Scientist: The target is a bacterial LysM peptidoglycan-binding domain-containing protein.

Target sequence: MPGAENAGKPGYYTVKPGDTLIRIGLENGQSWKDIARWNNLENANLIEVGQVLRVVPPAAAAATAVAS

Starting antibody, numbered sequentially along each chain: VH: QVQLVESGGGLVKPGGSLRLSCAASGFTFSDALMNWVRQAPGKGLEWVGRILTKLQGGTTDHAAPVKGRFAISRDDSENTLYLQMNSLKTEDTAVYYCTTELEDLGGGEGDLIDVWGQGTMVTVSS VL: DIQMTQSPSSLSASVGDRVTITCRAGQSIKKFLNWYQQKPGKAPKLLIYAASNLYSGVPSRFSGSGSGTDFTLTISSLQREDFATYYCQQFREYTSFGGGTKVEIK

Predicted structure:
Amino acid sequence: MPGAENAGKPGYYTVKPGDTLIRIGLENGQSWKDIARWNNLENANLIEVGQVLRVVPPAAAAATAVAS
Amino acid sequence: QVQLVESGGGLVKPGGSLRLSCAASGFTFSDALMNWVRQAPGKGLEWVGRILTKLQGGTTDHAAPVKGRFAISRDDSENTLYLQMNSLKTEDTAVYYCTTELEDLGGGEGDLIDVWGQGTMVTVSS
Amino acid sequence: DIQMTQSPSSLSASVGDRVTITCRAGQSIKKFLNWYQQKPGKAPKLLIYAASNLYSGVPSRFSGSGSGTDFTLTISSLQREDFATYYCQQFREYTSFGGGTKVEIK
Repeated sequence: MPGAENAGKPGYYTVKPGDTLIRIGLENGQSWKDIARWNNLENANLIEVGQVLRVVPPAAAAATAVAS
Repeated sequence: QVQLVESGGGLVKPGGSLRLSCAASGFTFSDALMNWVRQAPGKGLEWVGRILTKLQGGTTDHAAPVKGRFAISRDDSENTLYLQMNSLKTEDTAVYYCTTELEDLGGGEGDLIDVWGQGTMVTVSS
Repeated sequence: DIQMTQSPSSLSASVGDRVTITCRAGQSIKKFLNWYQQKPGKAPKLLIYAASNLYSGVPSRFSGSGSGTDFTLTISSLQREDFATYYCQQFREYTSFGGGTKVEIK
């Protein structure tokens, strides 16, 4: 699955049945457009169940990695 | 132009069956999460159920009042959503709408699409 | 399922009035809240999505606010074409609608 190497890491989210980027953004407090950009998604509707997405800003993800 | 058109409504007796169709055009139907919503005459909007995309598992969910009696299906090759209604009750009398879930169906321009059909009337009466 | 309580159920107002409609969710729905406008014999039209975002083509006199359980739709200066029924919709857990607010001419 895309992004599987990041499964379970802080700042990453595993796509569930019925998710859309809008819903994932609202659950994680992020803009769906930002999530699309951070994951290089050309089509927001082609996310797959089990796909792992970055749901934090790259700077915040870098800061999170240092702290953990 | 994005459009949804419902059909198949009519008069049916309690206990009867009816199948509604929703023809989609102007967007990639196979990418869309689809809903059925109904509205009894003079009343508010009530969610009926949804169907996921094939990529999301193709499963359905239904509101409690219709669970076990209604079935949602889709034919992506015909761009058509269906609602099979069985064991109809007088309280199922309503205009039935098909709708998209608000999503970026516009091909990557960041345009969110929320589309409703004009509805089809189902009357369940003795 | 998440109960949505909308108030008032109806109101009378004049052109130019500021109109405020509220919606309360039975549990937190974060910002999973849409507002719709419906005129008689027509399908609902989306006004506001995700609590506060103006949908494409909707006049800027419409605005939304709130998060969690309490949400507000505001029409800053009511126009003749705004006399309609308004619905909130939560979409965090499946979906459900508020009971509607009918805005009538005074």

Colleague: All structures and outcomes here are computed predictions, not experimental measurements.

Scientist: What does VH Gly110Asn do in the first round?

Colleague: It is predicted to be neutral. Glycine at this CDR-H3 position only grazes the target's Trp32 and Lys33, and asparagine does the same. The starting antibody remains the working design.

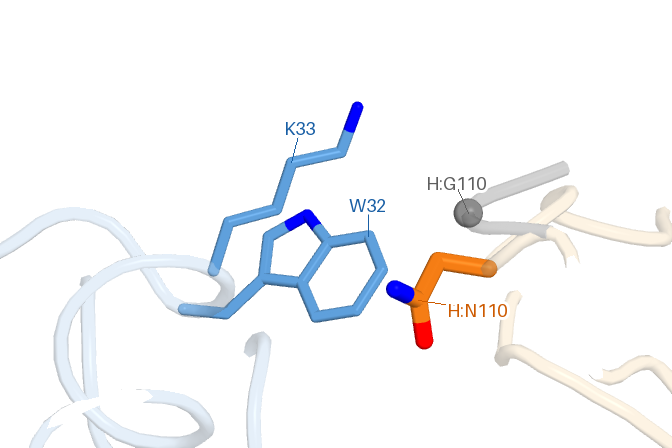
VH Gly110Asn near Trp32 and Lys33, with the old side chain gray, the new one orange and target residues blue. Throughout, dashed lines are the polar contacts of just the one model drawn; only those that persist from model to model count as bonds in the text.

Scientist: And VH Leu55Phe, in CDR-H2?

Colleague: The prediction is harmless, but no better. Leucine rests against the target's Leu46 and Glu48, while phenylalanine keeps only Leu46. Either can offer that leucine a hydrophobic partner, which may be enough. Leucine stays.

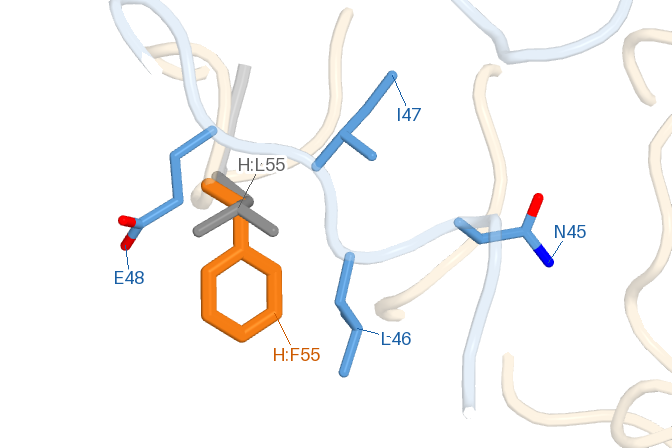
VH Leu55Phe with target residues Asn45, Leu46, Ile47 and Glu48.

Scientist: What about VL Phe91Leu, in CDR-L3?

Colleague: That change is predicted to be harmful. Phenylalanine lies against the target's Arg23 and Leu26, and its backbone hydrogen-bonds to Arg23. With leucine, the complex cannot be placed reliably, so there are no new contacts to interpret. Phenylalanine is kept.

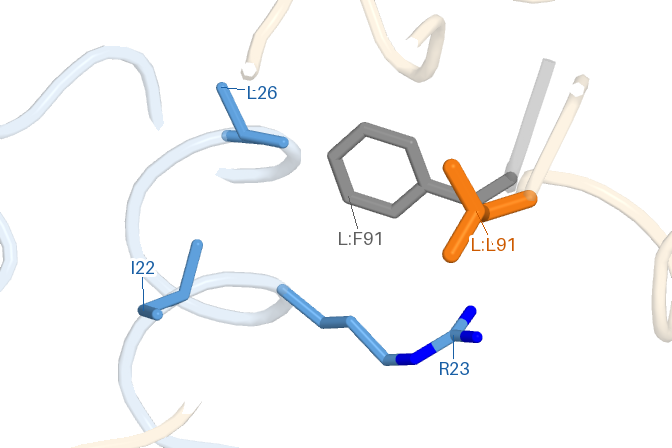
VL Phe91Leu with target residues Ile22, Arg23 and Leu26.

Scientist: How does VH Thr53Asn fare?

Colleague: It is predicted to be helpful and joins the working design. Threonine has no consistent target contact in this part of CDR-H2, whereas asparagine just reaches the target's Asn45. Elsewhere, VH Asp31, Leu33 and Leu105 gain contacts with the target's Leu46, Gly18 and Asn45, respectively. The benefit may come from the surrounding loops settling more closely.

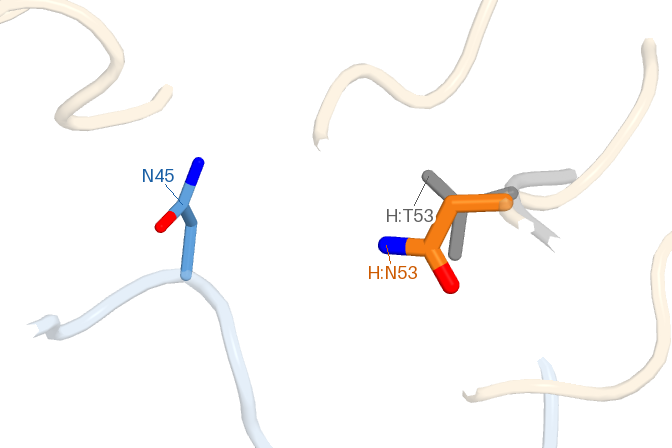
VH Thr53Asn beside target residue Asn45.

Scientist: What happens with VL Phe32Val, in CDR-L1?

Colleague: Its predicted effect is neutral. The ring spans Arg23, Leu26 and Glu27 on a target helix, and the smaller valine reaches only Leu26. In possible compensation, VL Lys30 and Arg92 settle against the target's Glu27, and the VH Asp104 backbone hydrogen-bonds to its Asn45. The change is not adopted.

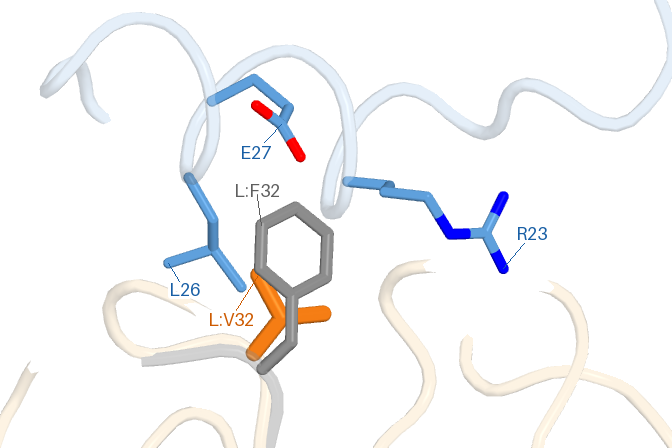
VL Phe32Val with target residues Arg23, Leu26 and Glu27.

Scientist: And VL Arg92Lys, in CDR-L3?

Colleague: This is predicted to be harmless, with no gain, so arginine stays. Arginine forms a salt bridge with the target's Glu27. Lysine merely brushes that residue and Arg23, and VL Lys30 loses its hydrogen bond to the Glu27 backbone. Keeping a positive charge near the glutamate may make those losses tolerable.

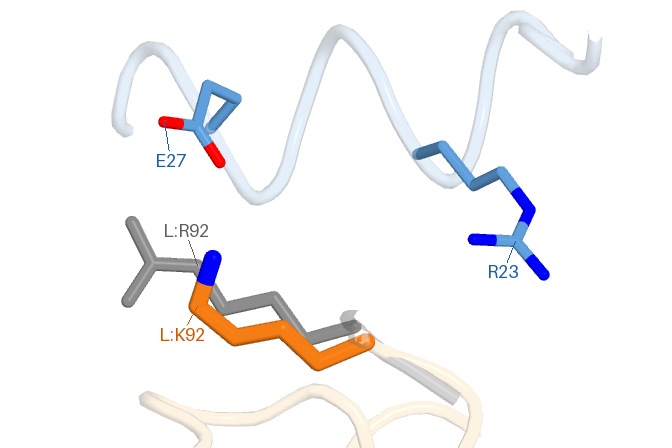
VL Arg92Lys with target residues Arg23 and Glu27.

Scientist: What about VL Arg92Gly?

Colleague: Glycine is predicted to be harmful and is dropped. Its backbone hydrogen-bonds to the target's Arg23, but the Glu27 salt bridge disappears. So do the VH Glu101 salt bridge to Arg23 and the VL Lys30 hydrogen bond to Glu27. Since lysine is tolerated, losing the charge is a plausible cause, though glycine could also loosen the loop.

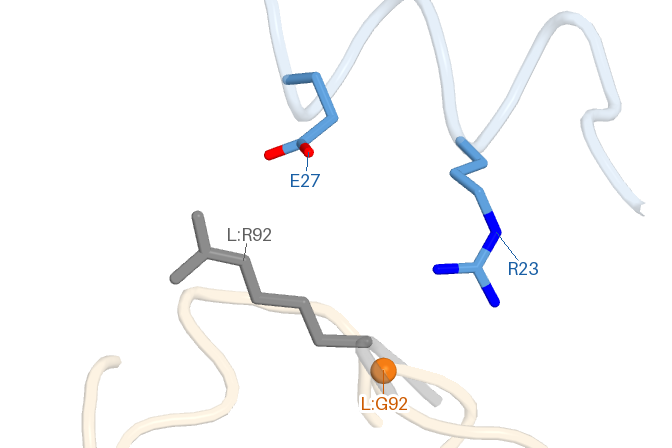
VL Arg92Gly with target residues Arg23 and Glu27.

Scientist: Where does VL Phe32Ile come out?

Colleague: It is predicted to be helpful, and the working design takes it on. Like phenylalanine, isoleucine touches the target's Arg23, Leu26 and Glu27. Its branched shape may fit the helix better than a ring while reaching farther than valine.

Other contacts shift too. VH Gln56 gains a hydrogen bond to the target's Ile47 backbone, VL Tyr49 meets its Ile22, and VL Arg92 leans on its Glu27. Meanwhile, VH Leu105 leaves the target's Asn45, and VL Phe91 no longer lies along its Arg23.

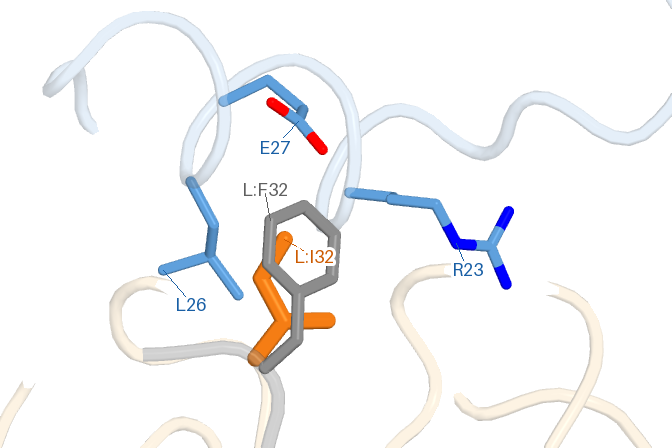
VL Phe32Ile with target residues Arg23, Leu26 and Glu27.

Scientist: How does VL Arg92Tyr compare?

Colleague: The prediction is strongly harmful, and arginine is retained. In place of arginine's close contact and salt bridge with the target's Glu27, tyrosine only skims Glu27 and Arg23. VL Ile32 also loses touch with Glu27. Together with lysine and glycine, this suggests that bulk cannot substitute for positive charge here.

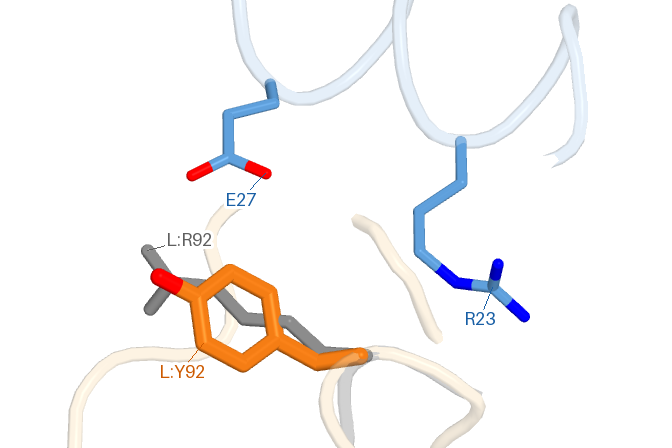
VL Arg92Tyr with target residues Arg23 and Glu27.

Scientist: What does VH Asp31Asn do in CDR-H1?

Colleague: It is predicted to be neutral and is not carried forward. Aspartate hydrogen-bonds to the target's Asn43 and touches Leu46. Asparagine keeps only the Leu46 contact, so neither that bond nor the negative charge seems essential.

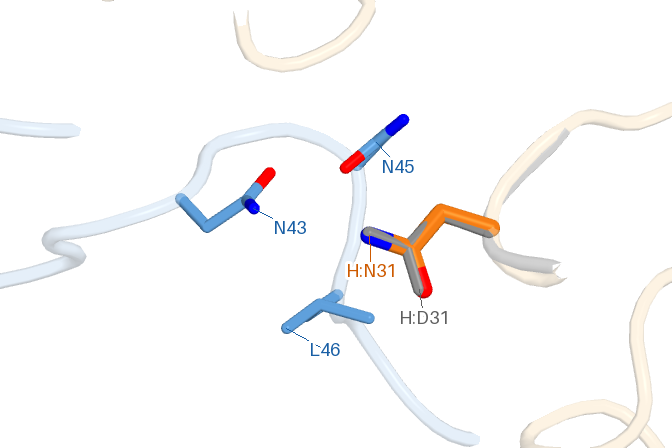
VH Asp31Asn with target residues Asn43, Asn45 and Leu46.

Scientist: And VH Asp104Glu, in CDR-H3?

Colleague: The longer acid is predicted to be harmless, without an advantage. Both residues sit against the target's Trp32. Glutamate adds a hydrogen bond from its backbone to the target's Asn45, but that bond also comes and goes with aspartate, which stays.

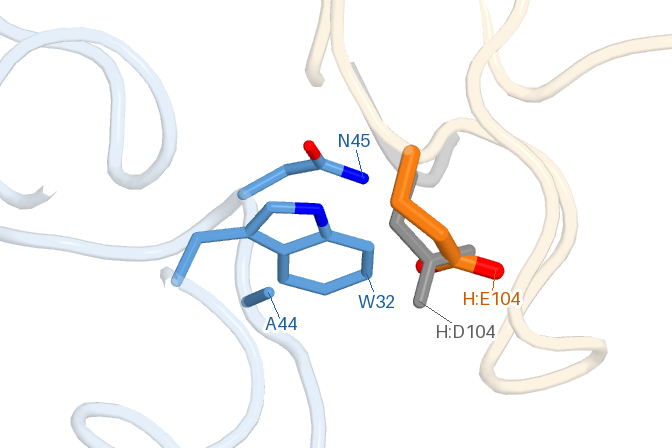
VH Asp104Glu with target residues Trp32, Ala44 and Asn45.

Scientist: What does VL Phe91Leu do in the current working design?

Colleague: Here it is predicted to be very harmful, so phenylalanine remains. The backbone hydrogen bond to the target's Arg23 survives, but the Leu26 contact goes, and VL Tyr49 separates from the target's Ile22. Leucine is hydrophobic too, so the ring's size or flat shape is probably what holds this patch together.

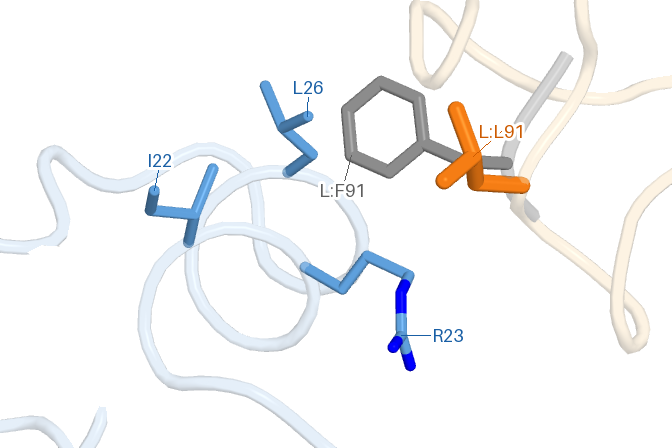
VL Phe91Leu with target residues Ile22, Arg23 and Leu26.

Scientist: How about VL Asn53Ile, in CDR-L2?

Colleague: A neutral result is predicted. Neither residue makes lasting contact with the target, so the added hydrophobic surface apparently finds no partner. The working design is unchanged.

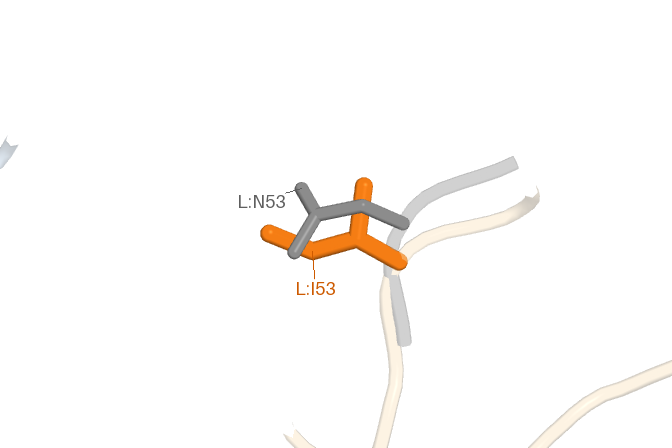
VL Asn53Ile, with no target residue close enough to be drawn.

Scientist: And VH Asp31His?

Colleague: Histidine is predicted to be harmless but no improvement, and aspartate stays. Like asparagine, it keeps contact with the target's Leu46 and gives up the hydrogen bond to Asn43. Elsewhere, the VH Gly110 backbone gains a hydrogen bond to the target's Lys33. This position seems to accept varied polar side chains.

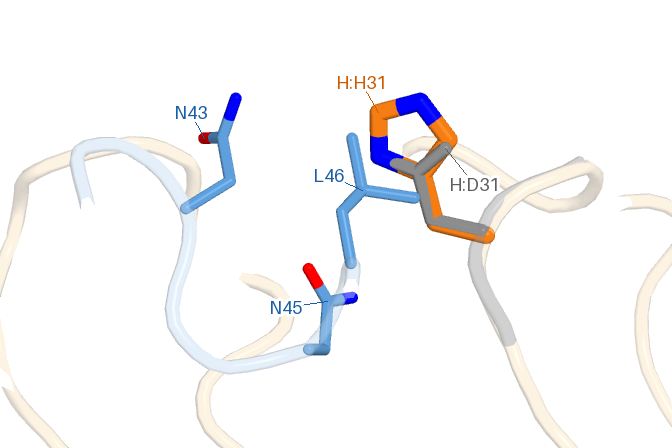
VH Asp31His with target residues Asn43, Asn45 and Leu46.

Scientist: What comes of VH Glu103Gln, in CDR-H3?

Colleague: This change is predicted to be helpful and enters the working design. Glutamate simply rests against the target's Asn45. Glutamine hydrogen-bonds to it and touches the target's Thr20, while VH Asp31 also gains contact with Asn45. An amide can both donate and accept hydrogen bonds, and is easier to bury than a charge, which may suit these uncharged polar neighbors.

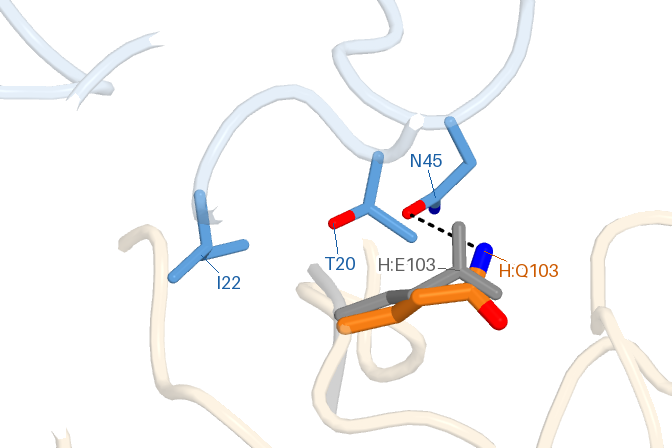
VH Glu103Gln with target residues Thr20, Ile22 and Asn45.

Scientist: And VH Leu33Phe, in CDR-H1?

Colleague: Overall it is predicted to be neutral. Leucine touches the target's Gly18, and the ring extends that contact to Asp19 and Thr20. However, VH Gln103 loses its hydrogen bond to the target's Asn45, perhaps canceling the gain. Leucine stays.

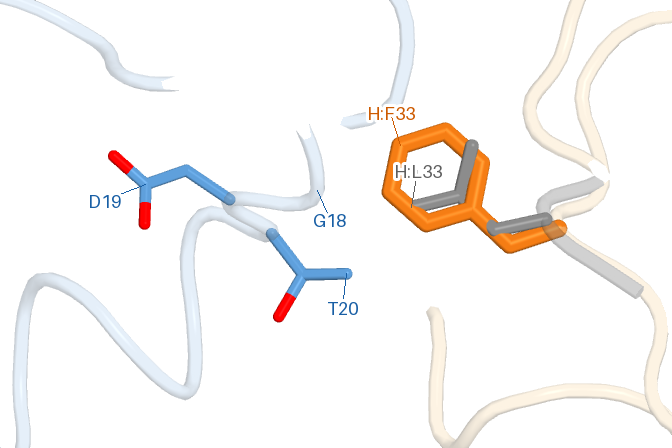
VH Leu33Phe with target residues Gly18, Asp19 and Thr20.

Scientist: Which design is best overall?

Colleague: The one carrying VH Thr53Asn + VH Glu103Gln + VL Phe32Ile. It is predicted to be far better than the start, with a confidently modelled interface.

Final sequence: VH: QVQLVESGGGLVKPGGSLRLSCAASGFTFSDALMNWVRQAPGKGLEWVGRILNKLQGGTTDHAAPVKGRFAISRDDSENTLYLQMNSLKTEDTAVYYCTTELQDLGGGEGDLIDVWGQGTMVTVSS VL: DIQMTQSPSSLSASVGDRVTITCRAGQSIKKILNWYQQKPGKAPKLLIYAASNLYSGVPSRFSGSGSGTDFTLTISSLQREDFATYYCQQFREYTSFGGGTKVEIK

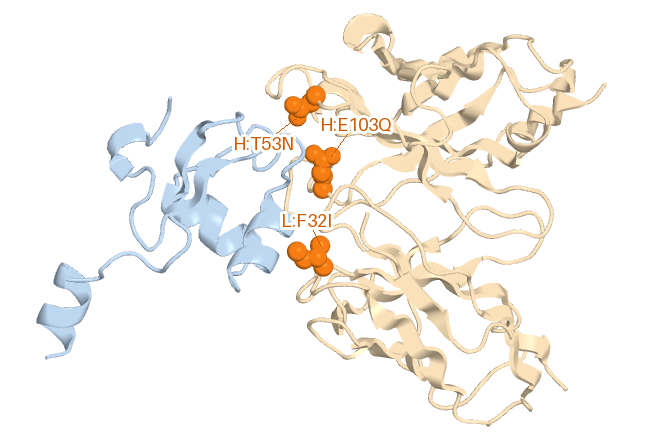
The whole final complex, with the target pale blue, the antibody pale orange and side chains that differ from the start as orange spheres.

Scientist: What does this target want from a binder?

Colleague: Along the target helix bearing Arg23, Leu26 and Glu27, the predictions favor an aromatic ring at VL 91, a medium-sized branched hydrophobe at VL 32 and a positive charge at VL 92. VL Lys30 and VH Glu101 add salt bridges to Glu27 and Arg23, respectively, although neither is varied in these rounds.

Around the target's Asn45, they favor neutral amides. In the final model, VH Gln103 hydrogen-bonds to that residue and VH Asn53 to its backbone. Two other unvaried residues help form the interface: VH Gln56 bonds to the backbone of the target's Gly18, Asp19 and Ile47, and VH Leu112 covers its Ile22 and Trp32.

The changes tried at VH 31, 33, 55, 104 and 110 and at VL 53 make little predicted difference. What the predictions argue against is trading the VL Phe91 ring for leucine, or removing the positive charge at VL 92 that faces the target's Glu27.